# A minibinder on the surface of bacteriophage lambda head decoration protein D

The surface that this binder covers on bacteriophage lambda head decoration protein D has two parts. One is the extended N-terminal segment, rich in threonine, with the loop that follows it. The other is a patch on the body of the protein, where charged side chains lie among nonpolar ones.

Target sequence: MTTINTSRTTRPFNLDVGKTRKANAKVTTNTAYKIGDLLSVSAANVLTHAADASTWSVICGATLTAAEATIAAANNTEIPIYIEGIYSVESVSISGTALATNQYAAARAQATKNKIELAKV

The starting minibinder, 89 residues long: SVVAEGYSDDGEYIRIDLVDDNPDYVEVNILANKGDILTKFFNIDVDSGKDFIFKTKVGNRFALKAVIEELEPGKGYKIDFQLRQLPSN

This is the structural model for those sequences.
Amino acid sequence: MTTINTSRTTRPFNLDVGKTRKANAKVTTNTAYKIGDLLSVSAANVLTHAADASTWSVICGATLTAAEATIAAANNTEIPIYIEGIYSVESVSISGTALATNQYAAARAQATKNKIELAKV
Amino acid sequence: SVVAEGYSDDGEYIRIDLVDDNPDYVEVNILANKGDILTKFFNIDVDSGKDFIFKTKVGNRFALKAVIEELEPGKGYKIDFQLRQLPSN
Repeated sequence: MTTINTSRTTRPFNLDVGKTRKANAKVTTNTAYKIGDLLSVSAANVLTHAADASTWSVICGATLTAAEATIAAANNTEIPIYIEGIYSVESVSISGTALATNQYAAARAQATKNKIELAKV
Repeated sequence: SVVAEGYSDDGEYIRIDLVDDNPDYVEVNILANKGDILTKFFNIDVDSGKDFIFKTKVGNRFALKAVIEELEPGKGYKIDFQLRQLPSN
């Protein structure tokens, strides 16, 4: 078995563990997911990537390759998502790409519609 | 990011993805893949050197340990992750 050791300077994603609420949802086939991705949830409880900083409702809580997501979708395996809480705006992304600073205001406004706060750290 | 991975003796792939590593807690996902994708959320107590023991859907047992060492002031923390397989029950 392989062991990996890491060192890092802490930059927390979740800014208040006591206010965190998580849920689970299904994934879309052939679609990669990354922790911190801003996601929309369909009426069938299926996660899709936000089109922009203004169209999301939850934050992705797991990392899957497209192949892994295809298997998960086929097996109805759900992944964790953050539905409430306080998170770093610097740590969220759209389709794996961190927000540009000119997107922060829109993302923060959208967050308040969903019981989420995106805070600048 | 992947902080530990490997294969069990019966070929189940295990991957541990770091979600958050602040000074008060470490949060990881555990992915186990033997005919399934299984993702688990849990907080690991940040007490250095303590094993977190978990069992996959197919019954393989593992221990995950996080050892936390403060670097020089202002330089953050070193977190070492070790994943090992335990005997099956």

The structures and outcomes described here are all computed predictions, with no affinity measurements behind them.

At the start, the binder's strand 7 lies against target Met1 and Thr3. Its strands 2 and 3 cover target Phe13 and Val17 and form salt bridges with target Glu68 and Lys22. Each step alters the current lead, the best design so far, and is compared with it.

## 1. R15P and R84Y

With R15P and R84Y, the variant scores below the starting design. Binder Arg15, in strand 2, has a hydrogen bond to the backbone of target Thr63 and a salt bridge to target Glu68, while Arg84 in strand 7 only grazes target Met1. The variant cannot be placed reliably on the target. Proline removes the charge and suits strands poorly, making it the likelier cause, though neither change is tested alone.

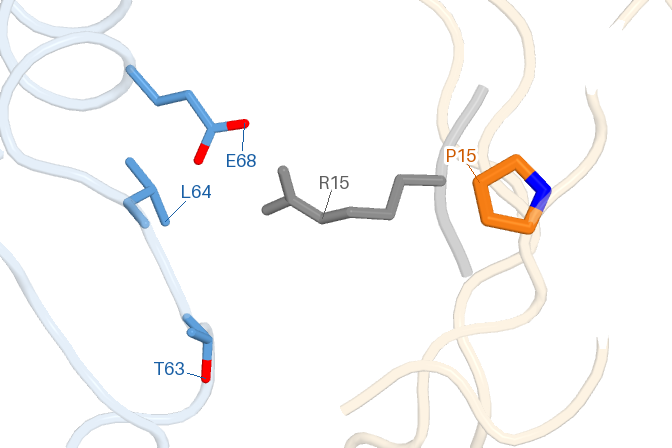
R15P beside target Thr63, Leu64 and Glu68, with the old side chain gray, the new one orange and the target's residues blue. The close-ups each come from a single predicted structure, whose polar contacts are dashed; some don't hold up in repeat predictions, and the text doesn't count them.

## 2. V3L and D80L

The pair V3L and D80L scores below the current lead. Binder Val3 (strand 1) and Asp80 (strand 7) each make marginal contact around target Thr6. The variant's position is uncertain, and such faint original contacts do not explain the decline.

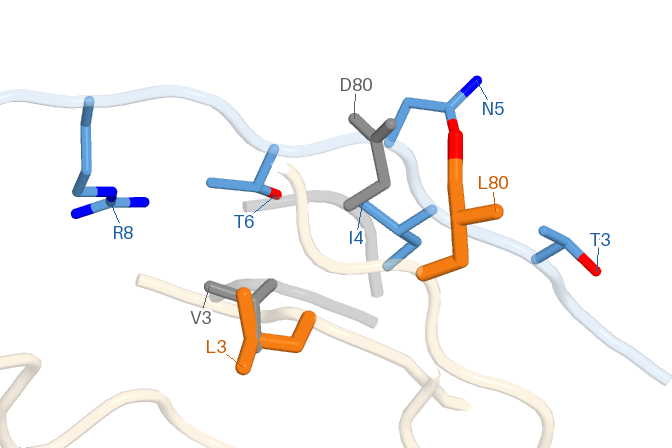
V3L and D80L near target Ile4, Thr6 and Arg8.

## 3. E5D and D21E

Combining E5D with D21E gives a design that scores below the current lead. Binder Glu5 (strand 1) brushes target Ile4, and binder Asp21 (strand 2) rests on target Thr10. Both changes preserve charge and alter reach, but no dependable model of the complex emerges to show their effects.

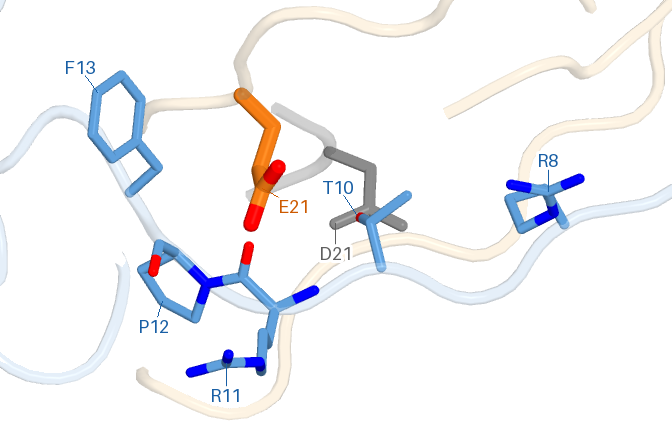
D21E with target Arg8, Thr10 and neighbouring loop residues.

## 4. E27L and Q82L

Together, E27L and Q82L score below the current lead. Binder Glu27, in strand 3, makes a salt bridge to target Lys22 and a hydrogen bond to target Tyr82, while Gln82 in strand 7 lies against target Thr3. Leucine offers these polar neighbours no bonding partner, which may explain why the variant finds no settled position. Either change could be responsible.

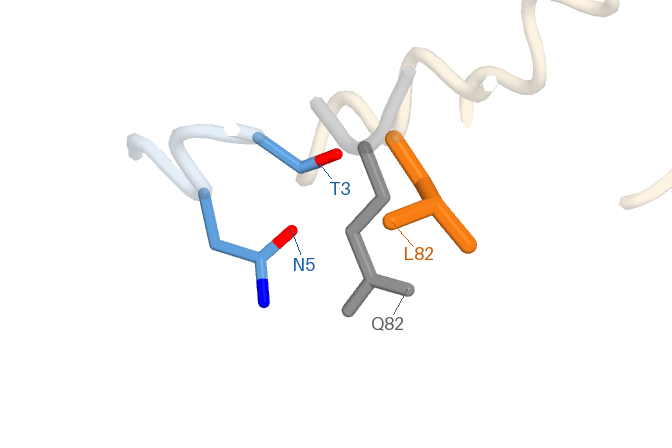
Q82L beside target Thr3 and Asn5.

## 5. D21E

On its own, D21E scores level with the current lead and is not kept. The longer side chain leaves target Thr10 for a salt bridge with target Arg8. The binder shifts, gaining a hydrogen bond to target Thr77 but losing packing on target Met1 and between its Leu18 and target Arg8. Gains and losses appear to cancel. This suggests that the decline in step 3 involves E5D, alone or in combination.

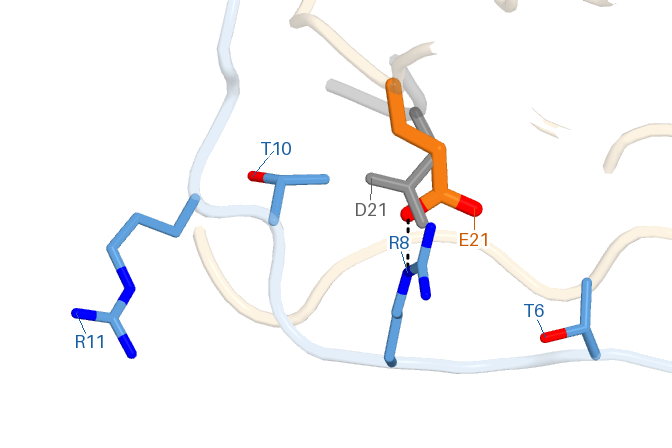
D21E near target Thr6, Arg8, Thr10 and Arg11.

## 6. D21V and F62V

The variant carrying D21V and F62V scores far above the starting design and becomes the current lead. Binder Val21 keeps the contact with target Thr10, whereas Val62 in strand 6 gives up phenylalanine's contact with target Met1. Binder Gln85 gains a hydrogen bond to that methionine's backbone, and binder Leu18 leaves target Arg8. Valine favors strands and can meet threonine's methyl group without burying a charge. That is a plausible benefit, but the two changes cannot be separated.

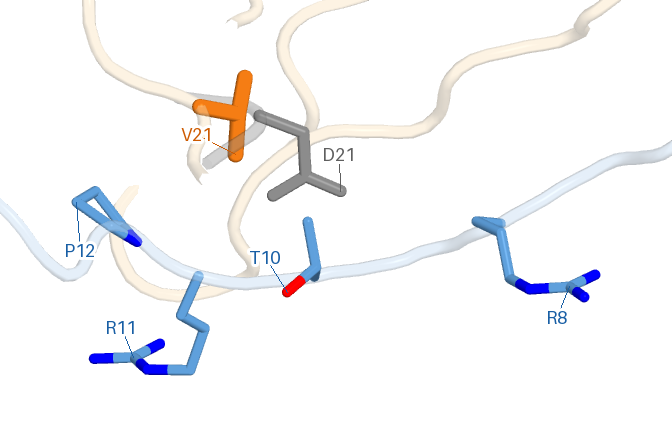
D21V among target Arg8, Thr10, Arg11 and Pro12.

## 7. G76L

G76L scores far above the current lead and is carried forward. Binder Gly76, in strand 7, scarcely reaches target Thr10 and Arg11, whereas leucine packs against target Thr9. The gain probably comes from covering more of the target's strand, and replacing a flexible glycine may also steady the binder's own.

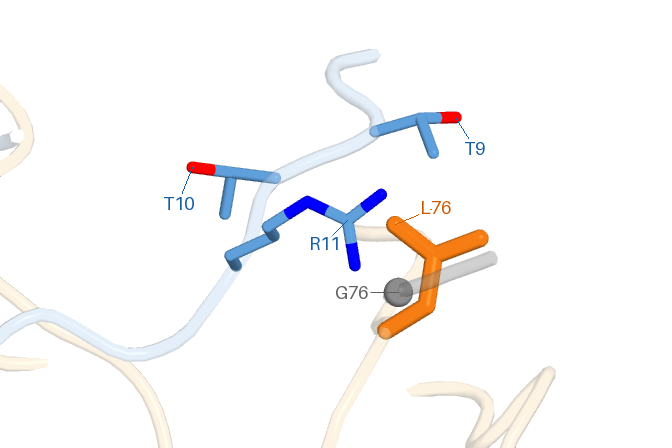
G76L alongside target Thr9, Thr10 and Arg11.

## 8. V21F and D80S

With V21F and D80S, the design scores far below the current lead. Binder Phe21 trades contact with target Thr10 for packing on target Pro12 and a backbone hydrogen bond with target Phe13, while binder Asp20 loses its bond to that backbone. Binder Ser80 lacks the hydrogen bond that aspartate makes to target Ser7. The ring may be too bulky, the serine too short, or both.

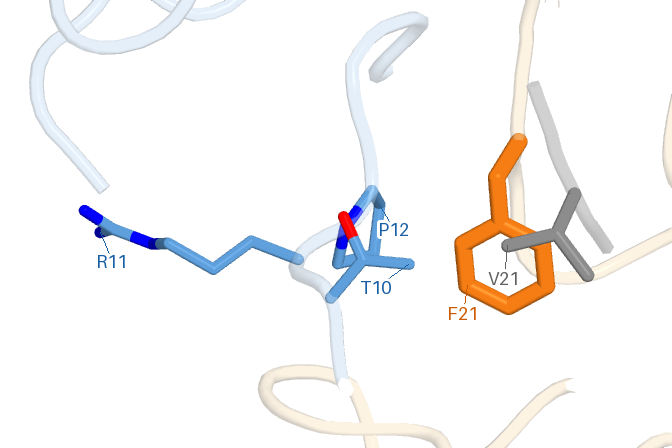
V21F next to target Thr10, Arg11 and Pro12.

## 9. R15K and I79T

R15K paired with I79T scores below the current lead. Binder Lys15 retains the bonds to target Thr63 and Glu68, and Thr79 in strand 7 retains backbone pairing with target Arg8. Binder Asp17 even gains contact with target Thr63, so the contacts leave the result unexplained.

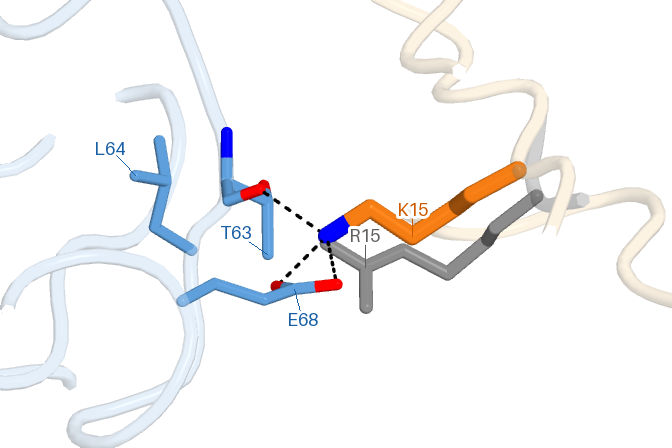
R15K facing target Thr63, Leu64 and Glu68.

## 10. V3E and F41R

The combination of V3E and F41R scores far below the current lead. Binder Glu3 stays against target Thr6 and Arg8 and adds a salt bridge to the latter. In strand 4, however, binder Phe41 covers target Thr77, Ile79 and Pro80, and arginine abandons that packing while bringing a positive charge close to target Lys22. Lost nonpolar contact and repulsion probably outweigh the new bridge, although neither change is isolated.

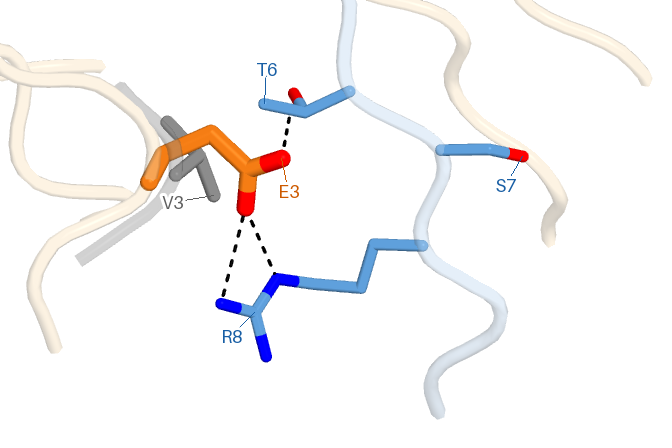
V3E beside target Thr6, Ser7 and Arg8.

## 11. Y7F and R15K

A variant with Y7F and R15K scores below the current lead. Either ring at binder position 7, in strand 1, only skims target Met1. Binder Lys15 again preserves arginine's bonds, and binder Asp17 again engages target Thr63. Two declines sharing R15K hint that arginine's broader charged group fits better, but each includes a second change.

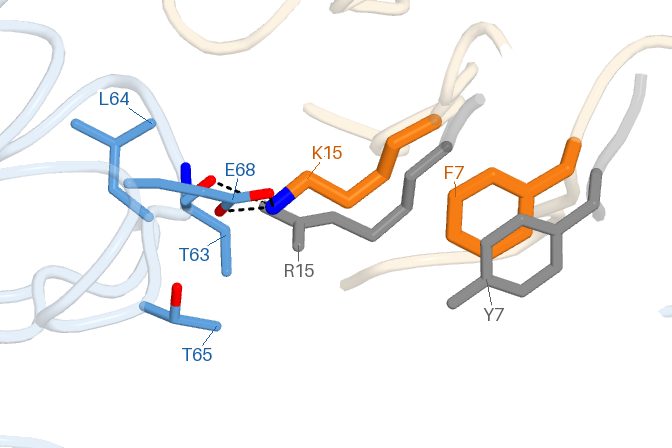
R15K and Y7F, with target Thr63, Leu64, Thr65 and Glu68.

## 12. Y77V

Y77V scores below the current lead. This binder position in strand 7 keeps its backbone hydrogen bond with target Thr10 but loses its packing on target Pro12. Aromatic rings stack well against proline, and the contact that binder Val21 gains with that proline apparently does not compensate.

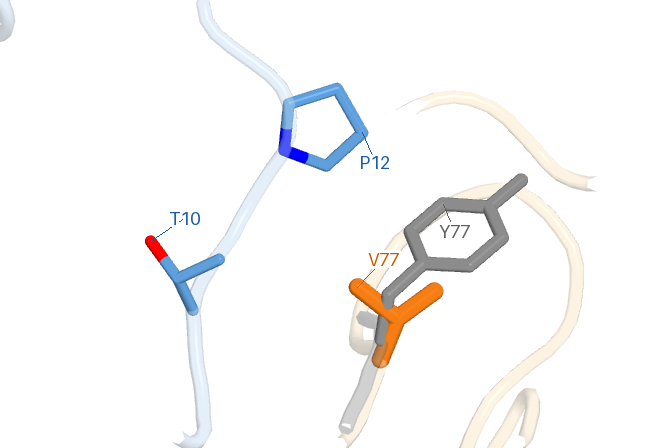
Y77V near target Thr10 and Pro12.

## 13. N33L

The N33L variant scores above the current lead and replaces it. Binder Asn33, in strand 3, has no consistent partner on the target, while leucine reaches Ile71 on a target helix. Bringing two aliphatic side chains together probably extends the buried nonpolar surface. Elsewhere, binder Asp20 exchanges packing on target Asn14 for a hydrogen bond.

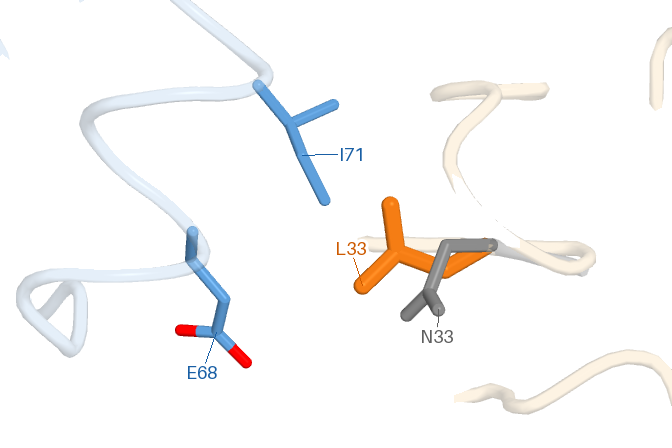
N33L with target Glu68 and Ile71.

## 14. D20S and K40V

D20S and K40V together score above the current lead, and both are kept. Binder Ser20, in strand 2, preserves the hydrogen bonds to the backbone of target Phe13 and Asn14, though not the one to the asparagine side chain. Val40 in strand 4 lightly touches target Thr77, where lysine has no steady contact. Binder Val21 gains packing on target Thr10 and Pro12, and binder Phe42 on target Ala62, while binder Val19 and Glu27 lose contacts. The interface may settle more favorably, but neither change can take sole credit.

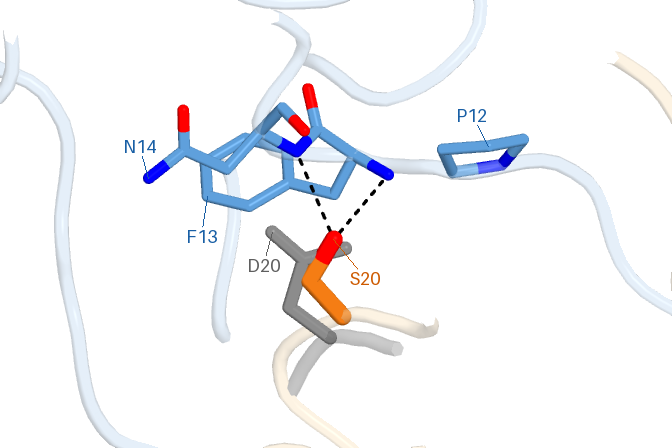
D20S beside target Pro12, Phe13 and Asn14.

## 15. I79K

With I79K, the design scores far below the current lead. Binder Lys79 keeps the backbone pairing with target Arg8 and adds packing and a hydrogen bond at target Thr10. Meanwhile, binder Val21 loses that threonine, and binder Ser20 loses its bonds to the backbone of target Phe13 and Asn14. The long, charged side chain seems to make its contacts at the expense of strand 2.

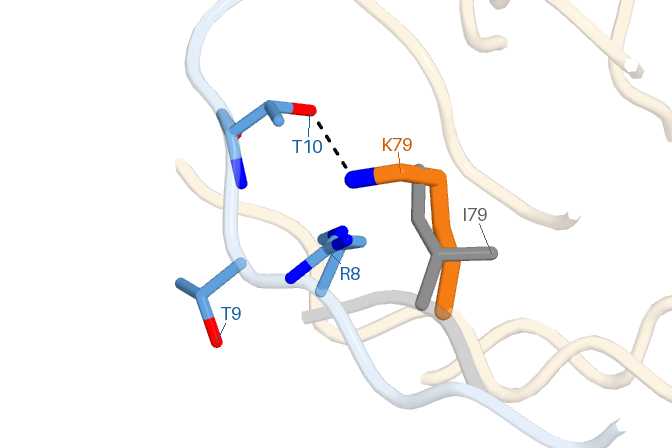
I79K alongside target Arg8, Thr9 and Thr10.

## 16. E27N

E27N scores about the same as the current lead, which stays in place. By now binder Glu27 is only loosely in touch with target Lys22 and Tyr82, and asparagine keeps a faint contact with the tyrosine. The negative charge appears dispensable in this setting.

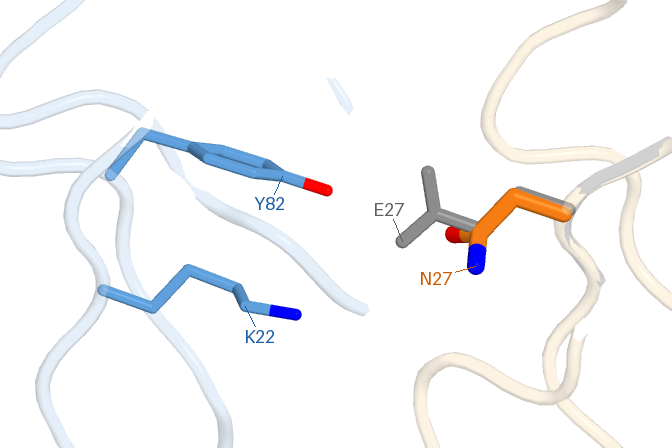
E27N near target Lys22 and Tyr82.

## 17. N43H

The change N43H scores on a par with the current lead and is not adopted. Binder Asn43, in strand 4, rests on target Lys22 and hydrogen-bonds to target Tyr82. Histidine bonds to the lysine instead and adds packing on target Pro80, while binder Glu27 regains its bond to the tyrosine. The two polar arrangements seem interchangeable.

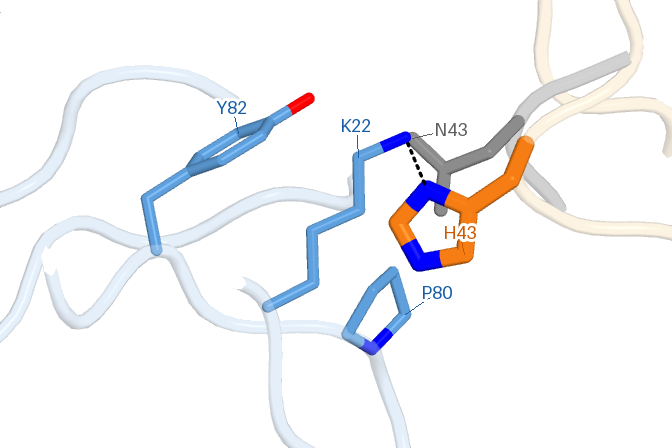
N43H among target Lys22, Pro80 and Tyr82.

## The resulting design

The best design is the lead from step 14. It carries D20S, D21V, N33L, K40V, F62V and G76L, scores far above the start, and has a confidently predicted interface.

Final sequence: SVVAEGYSDDGEYIRIDLVSVNPDYVEVNILALKGDILTVFFNIDVDSGKDFIFKTKVGNRVALKAVIEELEPGKLYKIDFQLRQLPSN

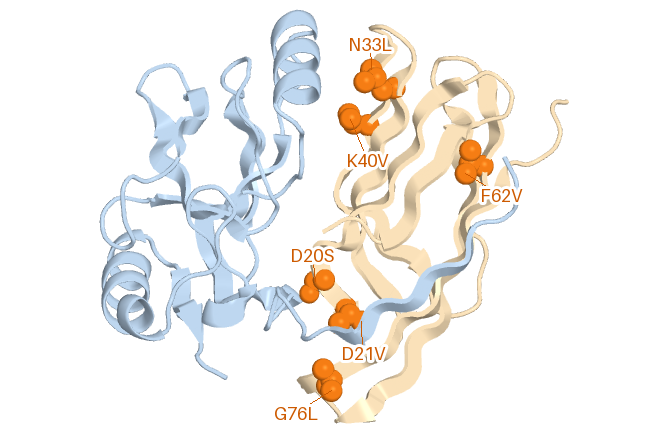
The whole final complex, with the target pale blue, the binder pale orange and the side chains that differ from the start as orange spheres.

## What this target wants from a binder

The predictions favor a binder strand that pairs with the target's N-terminal strand. Binder residues 77, 79, 81 and 83 form backbone hydrogen bonds with target Thr10, Arg8, Thr6 and Ile4, respectively. Along this binder strand, the preferred side chains are leucine at 76 against target Thr9, tyrosine at 77 against target Pro12, and isoleucine at 79.

On the target's body, the predictions favor binder Leu33 against target Ile71. Evidence from paired changes also supports binder Phe41 over target Ile79 and Pro80, and binder Arg15 at target Thr63 and Glu68. With the same caution, it supports compact residues in strand 2: a hydrogen-bonding serine at 20 and a nonpolar valine at 21. Binder positions 27 and 43 each tolerate another polar side chain.

The models argue against lysine at binder position 79 and against replacing the ring at 77 with valine. Less directly, they disfavor proline at 15, a bulky ring at 21 and a positive charge at 41. An added salt bridge or hydrogen bond does not ensure better predicted binding, especially when existing contacts are lost along the way.